User: The target is a GNAT-family N-acetylglutamate synthase from Paenibacillus, possibly just one domain of it.

Target sequence: MNEQAAIRLIRHDELDQLLELYRQLNTEDPVIPPSEELDRQWSDMFHDPGMKFVVAEDQGKLAAVCVLVIVRNLTRGGRPFGLIENVVTSENHRKKGYGSLILQKALDLARVADCYKVMLLTSSKEDATLRFYEKNGFEKDVKTGFISYLWE

Starting binder: SEIDELIKKLVQYLKEEKIREAYKTVQEIFSKYDDKEEVIRRILKAGVEVKKEMEKEGFSEEKVEEFMEILILLAVLYSEEDEVERLYKEVLQ

A model of the two together, with the target as the first chain:
Amino acid sequence: MNEQAAIRLIRHDELDQLLELYRQLNTEDPVIPPSEELDRQWSDMFHDPGMKFVVAEDQGKLAAVCVLVIVRNLTRGGRPFGLIENVVTSENHRKKGYGSLILQKALDLARVADCYKVMLLTSSKEDATLRFYEKNGFEKDVKTGFISYLWE
Amino acid sequence: SEIDELIKKLVQYLKEEKIREAYKTVQEIFSKYDDKEEVIRRILKAGVEVKKEMEKEGFSEEKVEEFMEILILLAVLYSEEDEVERLYKEVLQ
């Protein structure tokens, strides 16, 4: 009855919508053409228990997404850790709290997977972005981030 | 059977709020058994049975809901969320 929005894992048949959200994340990325190789890659990613695509659905459309990657680990008593990547909220659905809701579901999944930490990086230096992650339980400046770009 | 004994351990660990032990147990179950749908069905059936026991034993509604929520999240780590929801509805019927 009151299903205006849902926070859930992605469905296998939602790849096109996912790619559309990703175009908003990086507008200059090359377009990925349809192919059997893409379908196989997507199916492999979709069925990987270490990769969880957390989405917000608003009136039948994907409004936000993040990816939780659960990384196997042999330190910290063998507990895994999580990485969150590709956080995007559609321009048409901003200011509805979807970013926070998908992050919280990702953290819930990491918690039940016994992750000892979850990390993310952002290229943004804007206070609003930093506060958004801090409000969702992330501490900044705990570690120093380093990036090496491969292929210019 | 071995799978049934592992599932009994899983739901008991969750009832006792031993999340680390529950996660390791679910890992073992899915590492040993390939029929994900049947495994999830059995896990959910066991979960519903323990939920009923918790209600009879006087656990608060919040504790019972938390138990089932965590069990469902553990299943969702290994399958599609729609499939887990569909199987849960079948078990509740």

Advisor: Every structure and binding outcome here is predicted from a model of the interface rather than measured.

User: The first trial is E80R/D82S. Binder E80 rests against target F46, and D82 forms a salt bridge with target R11. What happens?

Advisor: The calculation disfavors the pair and cannot place the binder reliably. Removing the acid that pairs with R11 while adding a positive charge nearby may be responsible, though the two effects can't be separated.

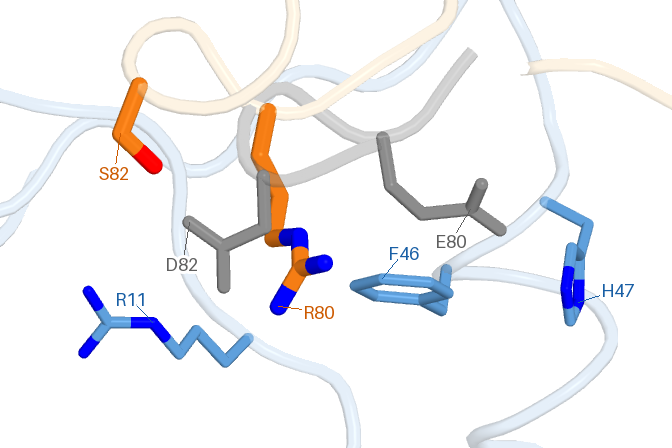
E80R/D82S near target R11, F46 and H47, with old side chains gray, new ones orange and target residues blue. Each close-up shows one of several predicted models, with close polar atoms joined by dashes; the description keeps to bonds found in a majority of the models.

User: What about R20Y/E81L? R20 touches target R79 and pairs with D114. E81 contacts target R8, hydrogen-bonds to the L9 backbone and forms a salt bridge with K105.

Advisor: This is disfavored, with no dependable binding pose. Neither new side chain can form a salt bridge, which is a plausible cause.

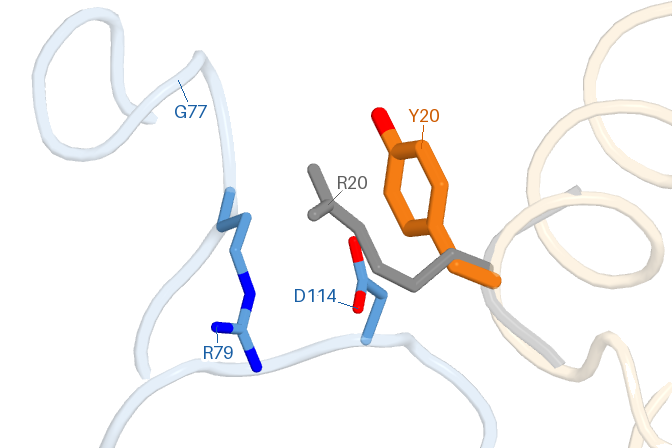
R20Y, laid onto the earlier design's pose, with target G77, R79 and D114.

User: And I19L/I70G/E81M? Binder I19 grazes target R111 and V112, binder I70 grazes V112, and E81 has those same partners.

Advisor: The calculation disfavors it, and the placement is again uncertain. Methionine lacks glutamate's charge, and glycine may loosen the binder's fourth helix, so either could contribute.

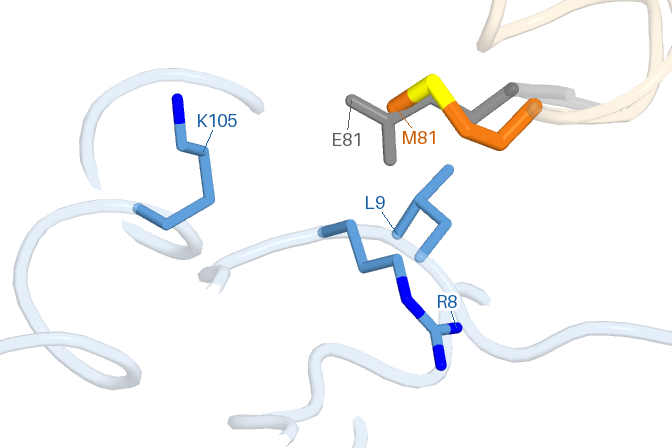
E81M with target R8, L9 and K105.

User: How does L74Q fare? L74, in the fourth helix, lies against target V112.

Advisor: It is favored and becomes the running best. Q74 still touches V112 and adds a hydrogen bond to its backbone. That bond probably outweighs the contacts lost between binder Y23 and target D114, and between binder L73 and target L109.

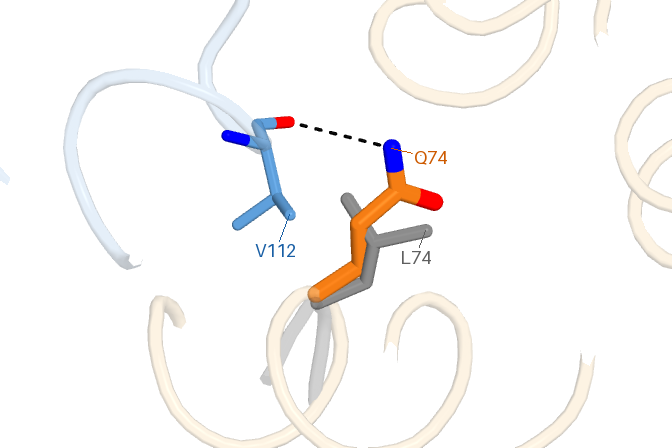
L74Q beside target V112.

User: Next is I40V/V76M. I40, in the third helix, has no lasting target contact, while V76 touches target L9.

Advisor: The calculation favors the pair, so both join Q74 in the running best. V40 stays off the interface. M76 shows a backbone hydrogen bond to target K52 in place of the L9 contact, and binder Y23 regains target D114. A small shift in seating may explain the gain, but neither substitution is isolated.

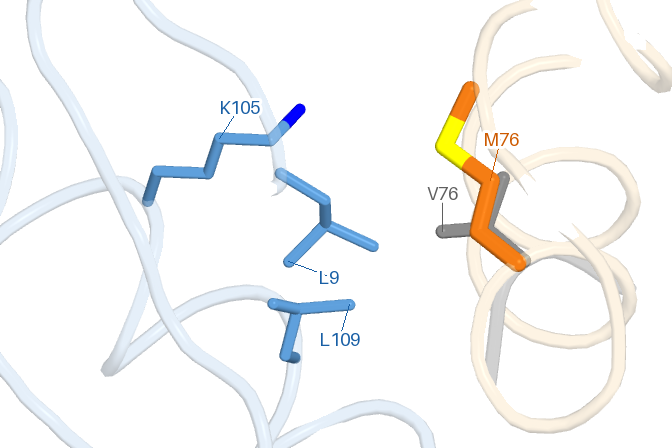
V76M with target L9, K105 and L109.

User: What does E81N do alone? This loop glutamate engages target R8, the L9 backbone and K105.

Advisor: It is strongly disfavored. N81 only brushes target L9, I10 and F46, and new contacts from binder L77 to target V112 and binder E80 to target H47 don't compensate. The shorter, neutral side chain loses both the salt bridge and the hydrogen bond, suggesting that E81 is an anchor.

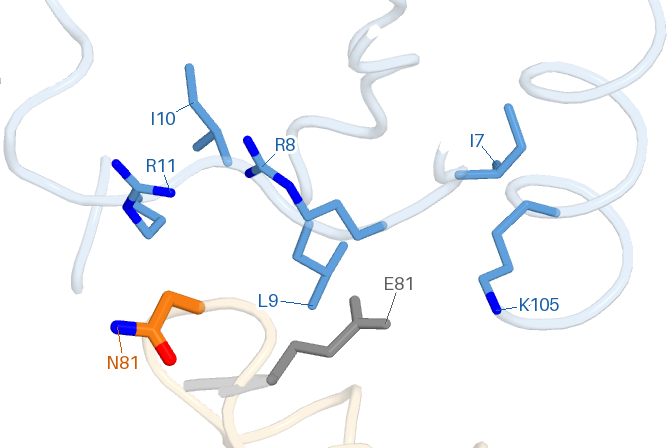
E81N with target I7, R8, L9, I10, R11 and K105.

User: And E83L? E83 sits in the fifth helix with no persistent target contact.

Advisor: The calculation disfavors it. L83 doesn't engage the target either, and binder L77 picks up target V112. The contacts don't explain this result.

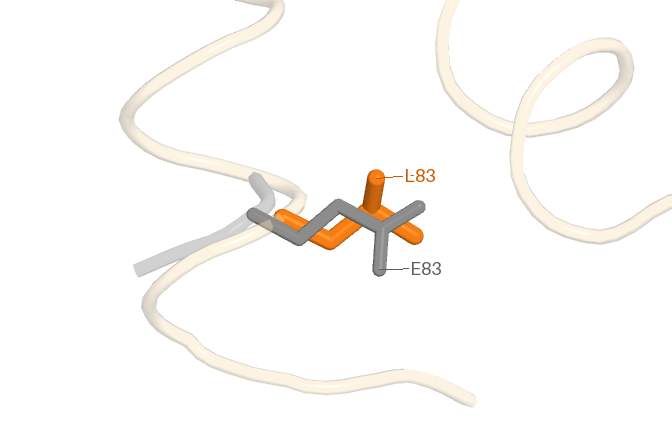
E83L, with no target residue close enough to draw.

User: What about L77Y? L77 nestles against target L109 and A113 and has a backbone hydrogen bond with K52.

Advisor: The prediction is essentially unchanged, so leucine stays. Y77 keeps those interactions, adds contact with target K52 and I70, and hydrogen-bonds to the L109 backbone, while binder Y23 loses target D114. The site seems to have room for a ring without rewarding it.

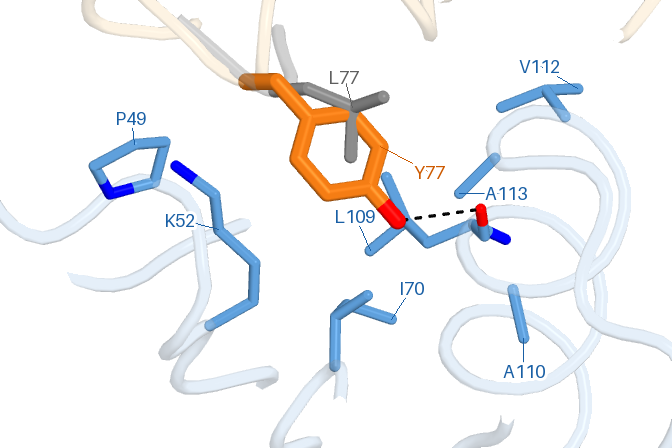
L77Y with target P49, K52, I70, L109, V112 and A113.

User: Next is E66K/I70T/Y78F, all in the fourth helix. E66 has no regular partner, binder I70 touches target V112, and Y78 lies against target P49.

Advisor: This set is favored and enters the running best. K66 remains unpartnered, while T70 and F78 keep the old contacts. Binder L77 gains target K52 and V112, although R20 loses its salt bridge to target D114 and Y23 loses touch with it. Closer packing around L77 may help, but no single substitution can be credited.

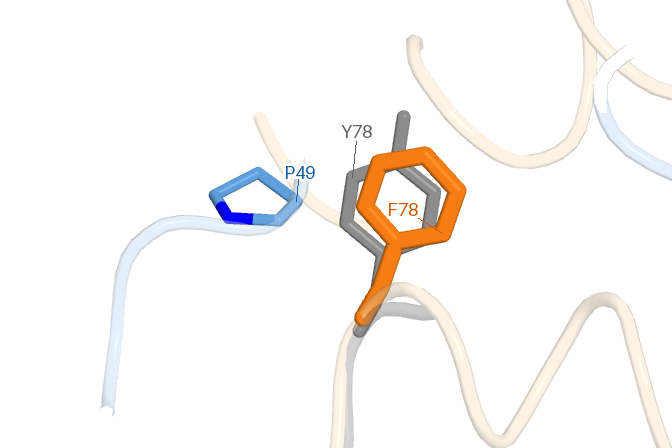
Y78F beside target P49.

User: How about E69D/E81Y? E69 lies near the like-charged target D108. E81 touches target R8 and L9 and bonds to the L9 backbone and K105.

Advisor: The calculation disfavors it heavily. Neither new residue holds a target contact, and binder M76 loses its bond to target K52. Any relief from repulsion at D108 is probably swamped by losing the glutamate at 81.

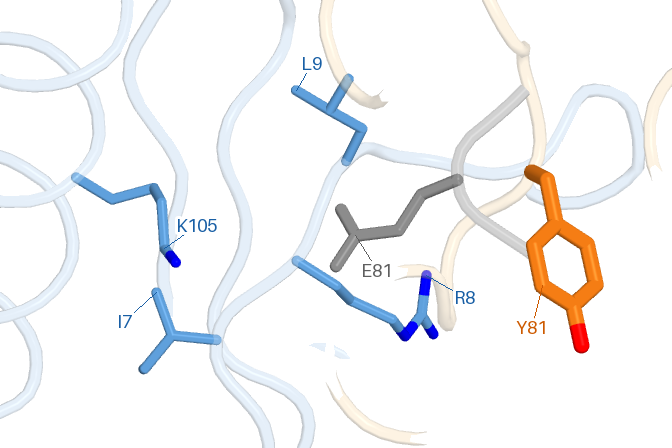
E81Y with target I7, R8, L9 and K105.

User: And R20Q/E81L? R20 now hydrogen-bonds to the backbone of target G77 and touches D114, and E81 is as before.

Advisor: It is disfavored by a wide margin. Q20 preserves both interactions, whereas L81 falls out of contact, making position 81 the likelier cause. Binder M76 trades its target K52 bond for contact with L9, and a new hydrogen bond from binder E80 to target H47 is no rescue.

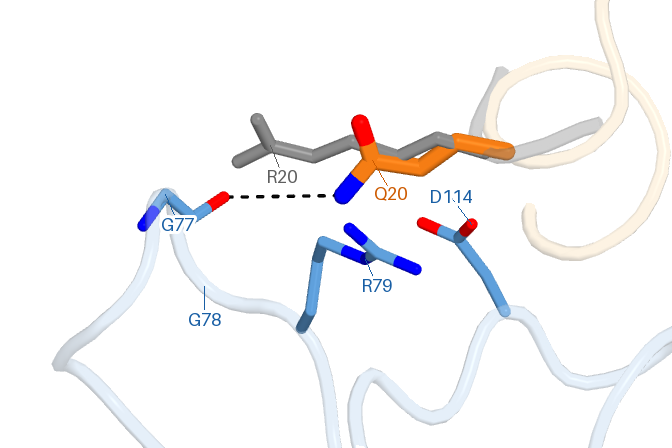
R20Q with target G77, G78, R79 and D114.

User: What happens with K36T/Q74I/D82A? K36 skims target H47, Q74 bonds to the target V112 backbone, and D82 pairs with target R11.

Advisor: The calculation strongly disfavors this combination. T36 and A82 lose touch with the target, and I74 meets V112 without the hydrogen bond. Binder T70, M76 and L77 also shed interactions, although R20 recovers its salt bridge. The polar losses at 74 and 82 are likely contributors.

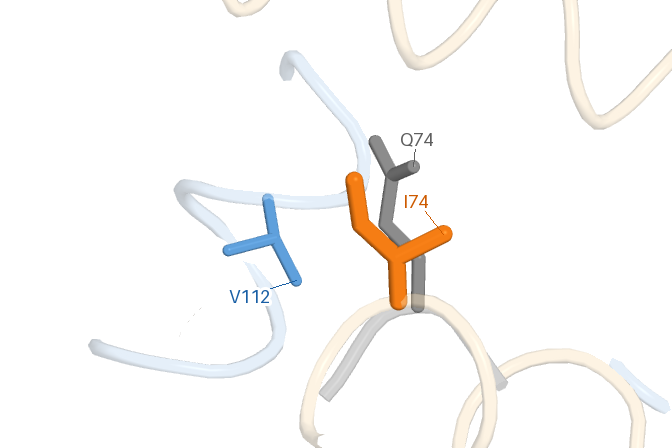
Q74I beside target V112.

User: And L77I/D82E? L77 touches target K52, L109, V112 and A113, while D82 rests against target R11 in a salt bridge.

Advisor: The result is about level, and the running best stands. I77 touches target P49 and A113 and keeps its backbone bond to K52, and E82 retains the salt bridge. Binder L73 gains target D108 as M76 loses its K52 bond. Preserving each side chain's character may be what makes the pair tolerable.

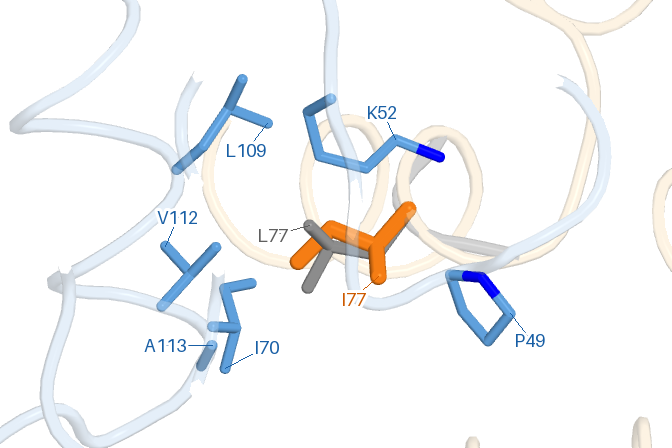
L77I with target P49, K52, I70, L109, V112 and A113.

User: What about L73Q? L73, in the fourth helix, leans on target V112.

Advisor: It is sharply disfavored. Q73 still touches V112, and binder E69 is no longer close to target D108, so the contacts alone don't account for the drop. The likely cost is a polar amide against a hydrophobic surface, without the backbone hydrogen bond that Q74 finds.

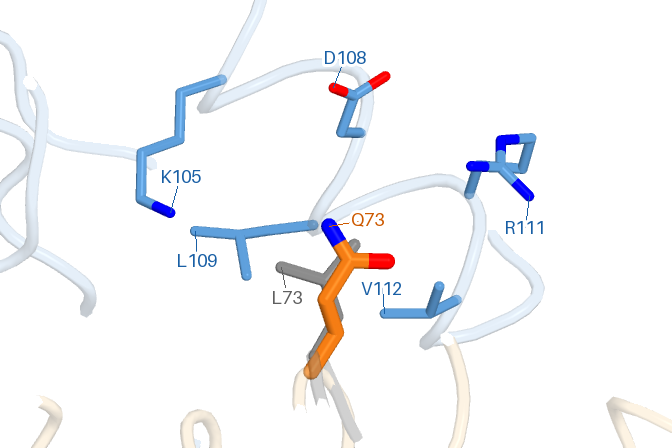
L73Q with target K105, D108, L109, R111 and V112.

User: Next is R20E/E81F. R20 meets target G77 and D114, and E81 meets target R8, L9 and K105.

Advisor: The calculation disfavors this by a large amount. E20 loses the G77 bond and puts a negative charge beside D114. F81 touches R8 and L9 but makes neither polar bond. Both changes plausibly hurt.

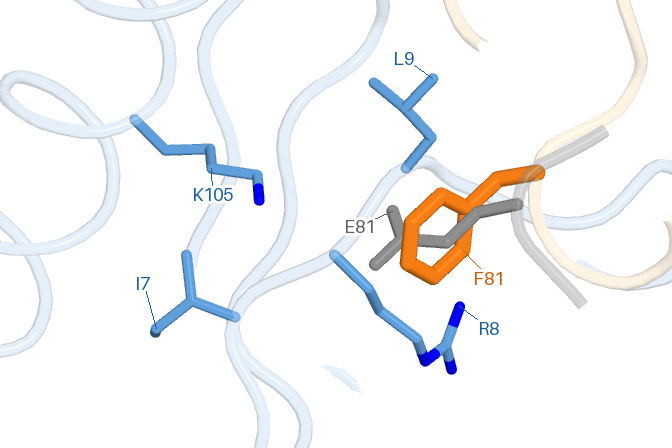
E81F with target I7, R8, L9 and K105.

User: And R20D/M76I/E81D? R20 and E81 have those same partners, and M76 has its backbone bond to target K52.

Advisor: This is strongly disfavored too. D20 sits near the like-charged D114, and I76 exchanges the K52 bond for contact with target L9. Binder E80 loses target F46, and D82 no longer nestles against target R11. D81 keeps the salt bridge and hydrogen bond, so the penalty may lie mostly with the other substitutions.

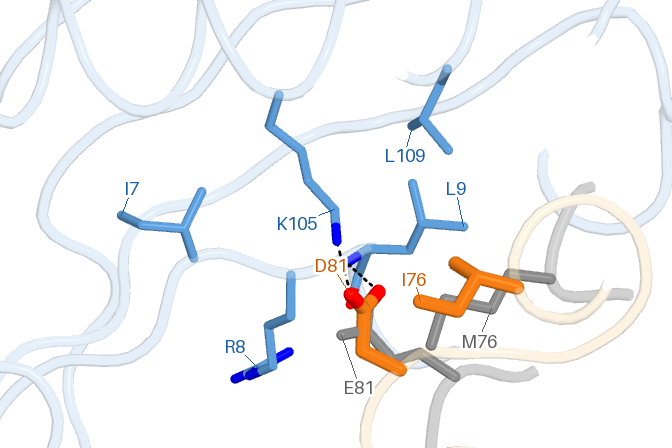
E81D and M76I with target I7, R8, L9, K105 and L109.

User: How does M76R/E80Q fare? M76 bonds to target K52 through the backbone, and E80 touches target F46.

Advisor: The calculation heavily disfavors it and settles on no trustworthy pose. Adding a positive charge and removing a negative one may suit this lysine- and arginine-bearing surface poorly, though that is tentative without a structure.

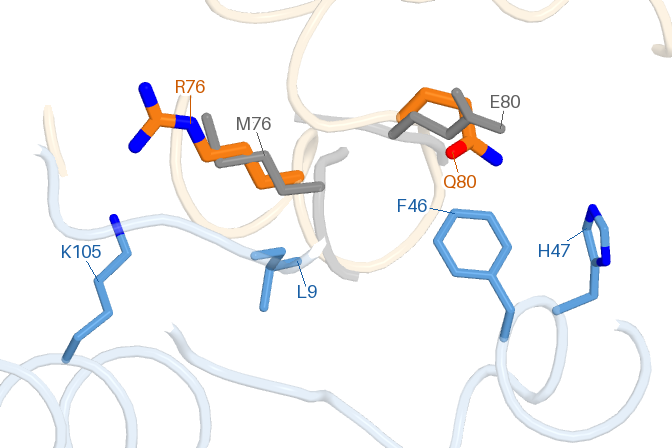
M76R/E80Q with target L9, F46, H47 and K105.

User: What about K24L/E83L? K24, in the second helix, and E83 both lack sustained target contacts.

Advisor: The pair is favored and becomes the running best. Neither leucine engages the target, and binder M76 loses its bond to target K52, so the contacts offer no explanation. E83L alone is disfavored in an earlier background, but other positions differ here too, so K24L can't take sole credit.

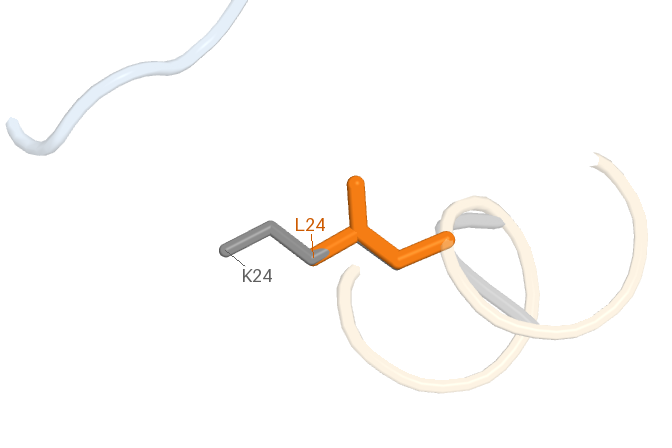
K24L, with no target residue close enough to draw.

User: Which design is best overall, and what does this target want?

Advisor: The best carries K24L/I40V/E66K/I70T/L74Q/V76M/Y78F/E83L. The calculation strongly favors it over the start and models its interface with confidence.

Final binder: SEIDELIKKLVQYLKEEKIREAYLTVQEIFSKYDDKEEVVRRILKAGVEVKKEMEKEGFSEEKVEKFMETLILQAMLFSEEDLVERLYKEVLQ

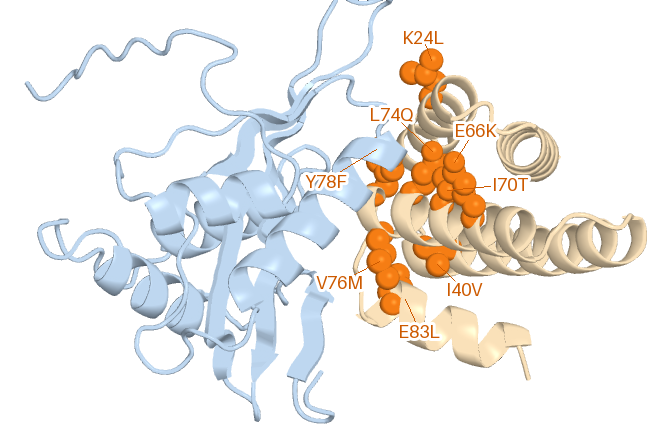
The final complex, with the target pale blue, the binder pale orange and side chains that differ from the start as orange spheres.

The predictions favor a hydrophobic center with polar anchors around it. Binder L73 and L77 cover target L109 and V112, supported by I19 and T70 at V112, Y23 at A113 and F78 at P49. Position 73 prefers leucine to glutamine, while 77 also accepts tyrosine or, alongside D82E, isoleucine. At 74, glutamine is favored over leucine, apparently because it bonds to the target V112 backbone.

The clearest polar preference is binder E81, which engages target K105 and the L9 backbone. Every variant replacing it is disfavored, although only asparagine is tried alone. Combined substitutions also support an acid at 82 for target R11, glutamate at 80 beside target F46, and arginine at 20 by the target loop around G77.

The predictions argue against removing the charge at 81 or making 73 polar and, less directly, against placing an acid at 20 beside target D114 or adding positive charge at 76 or 80.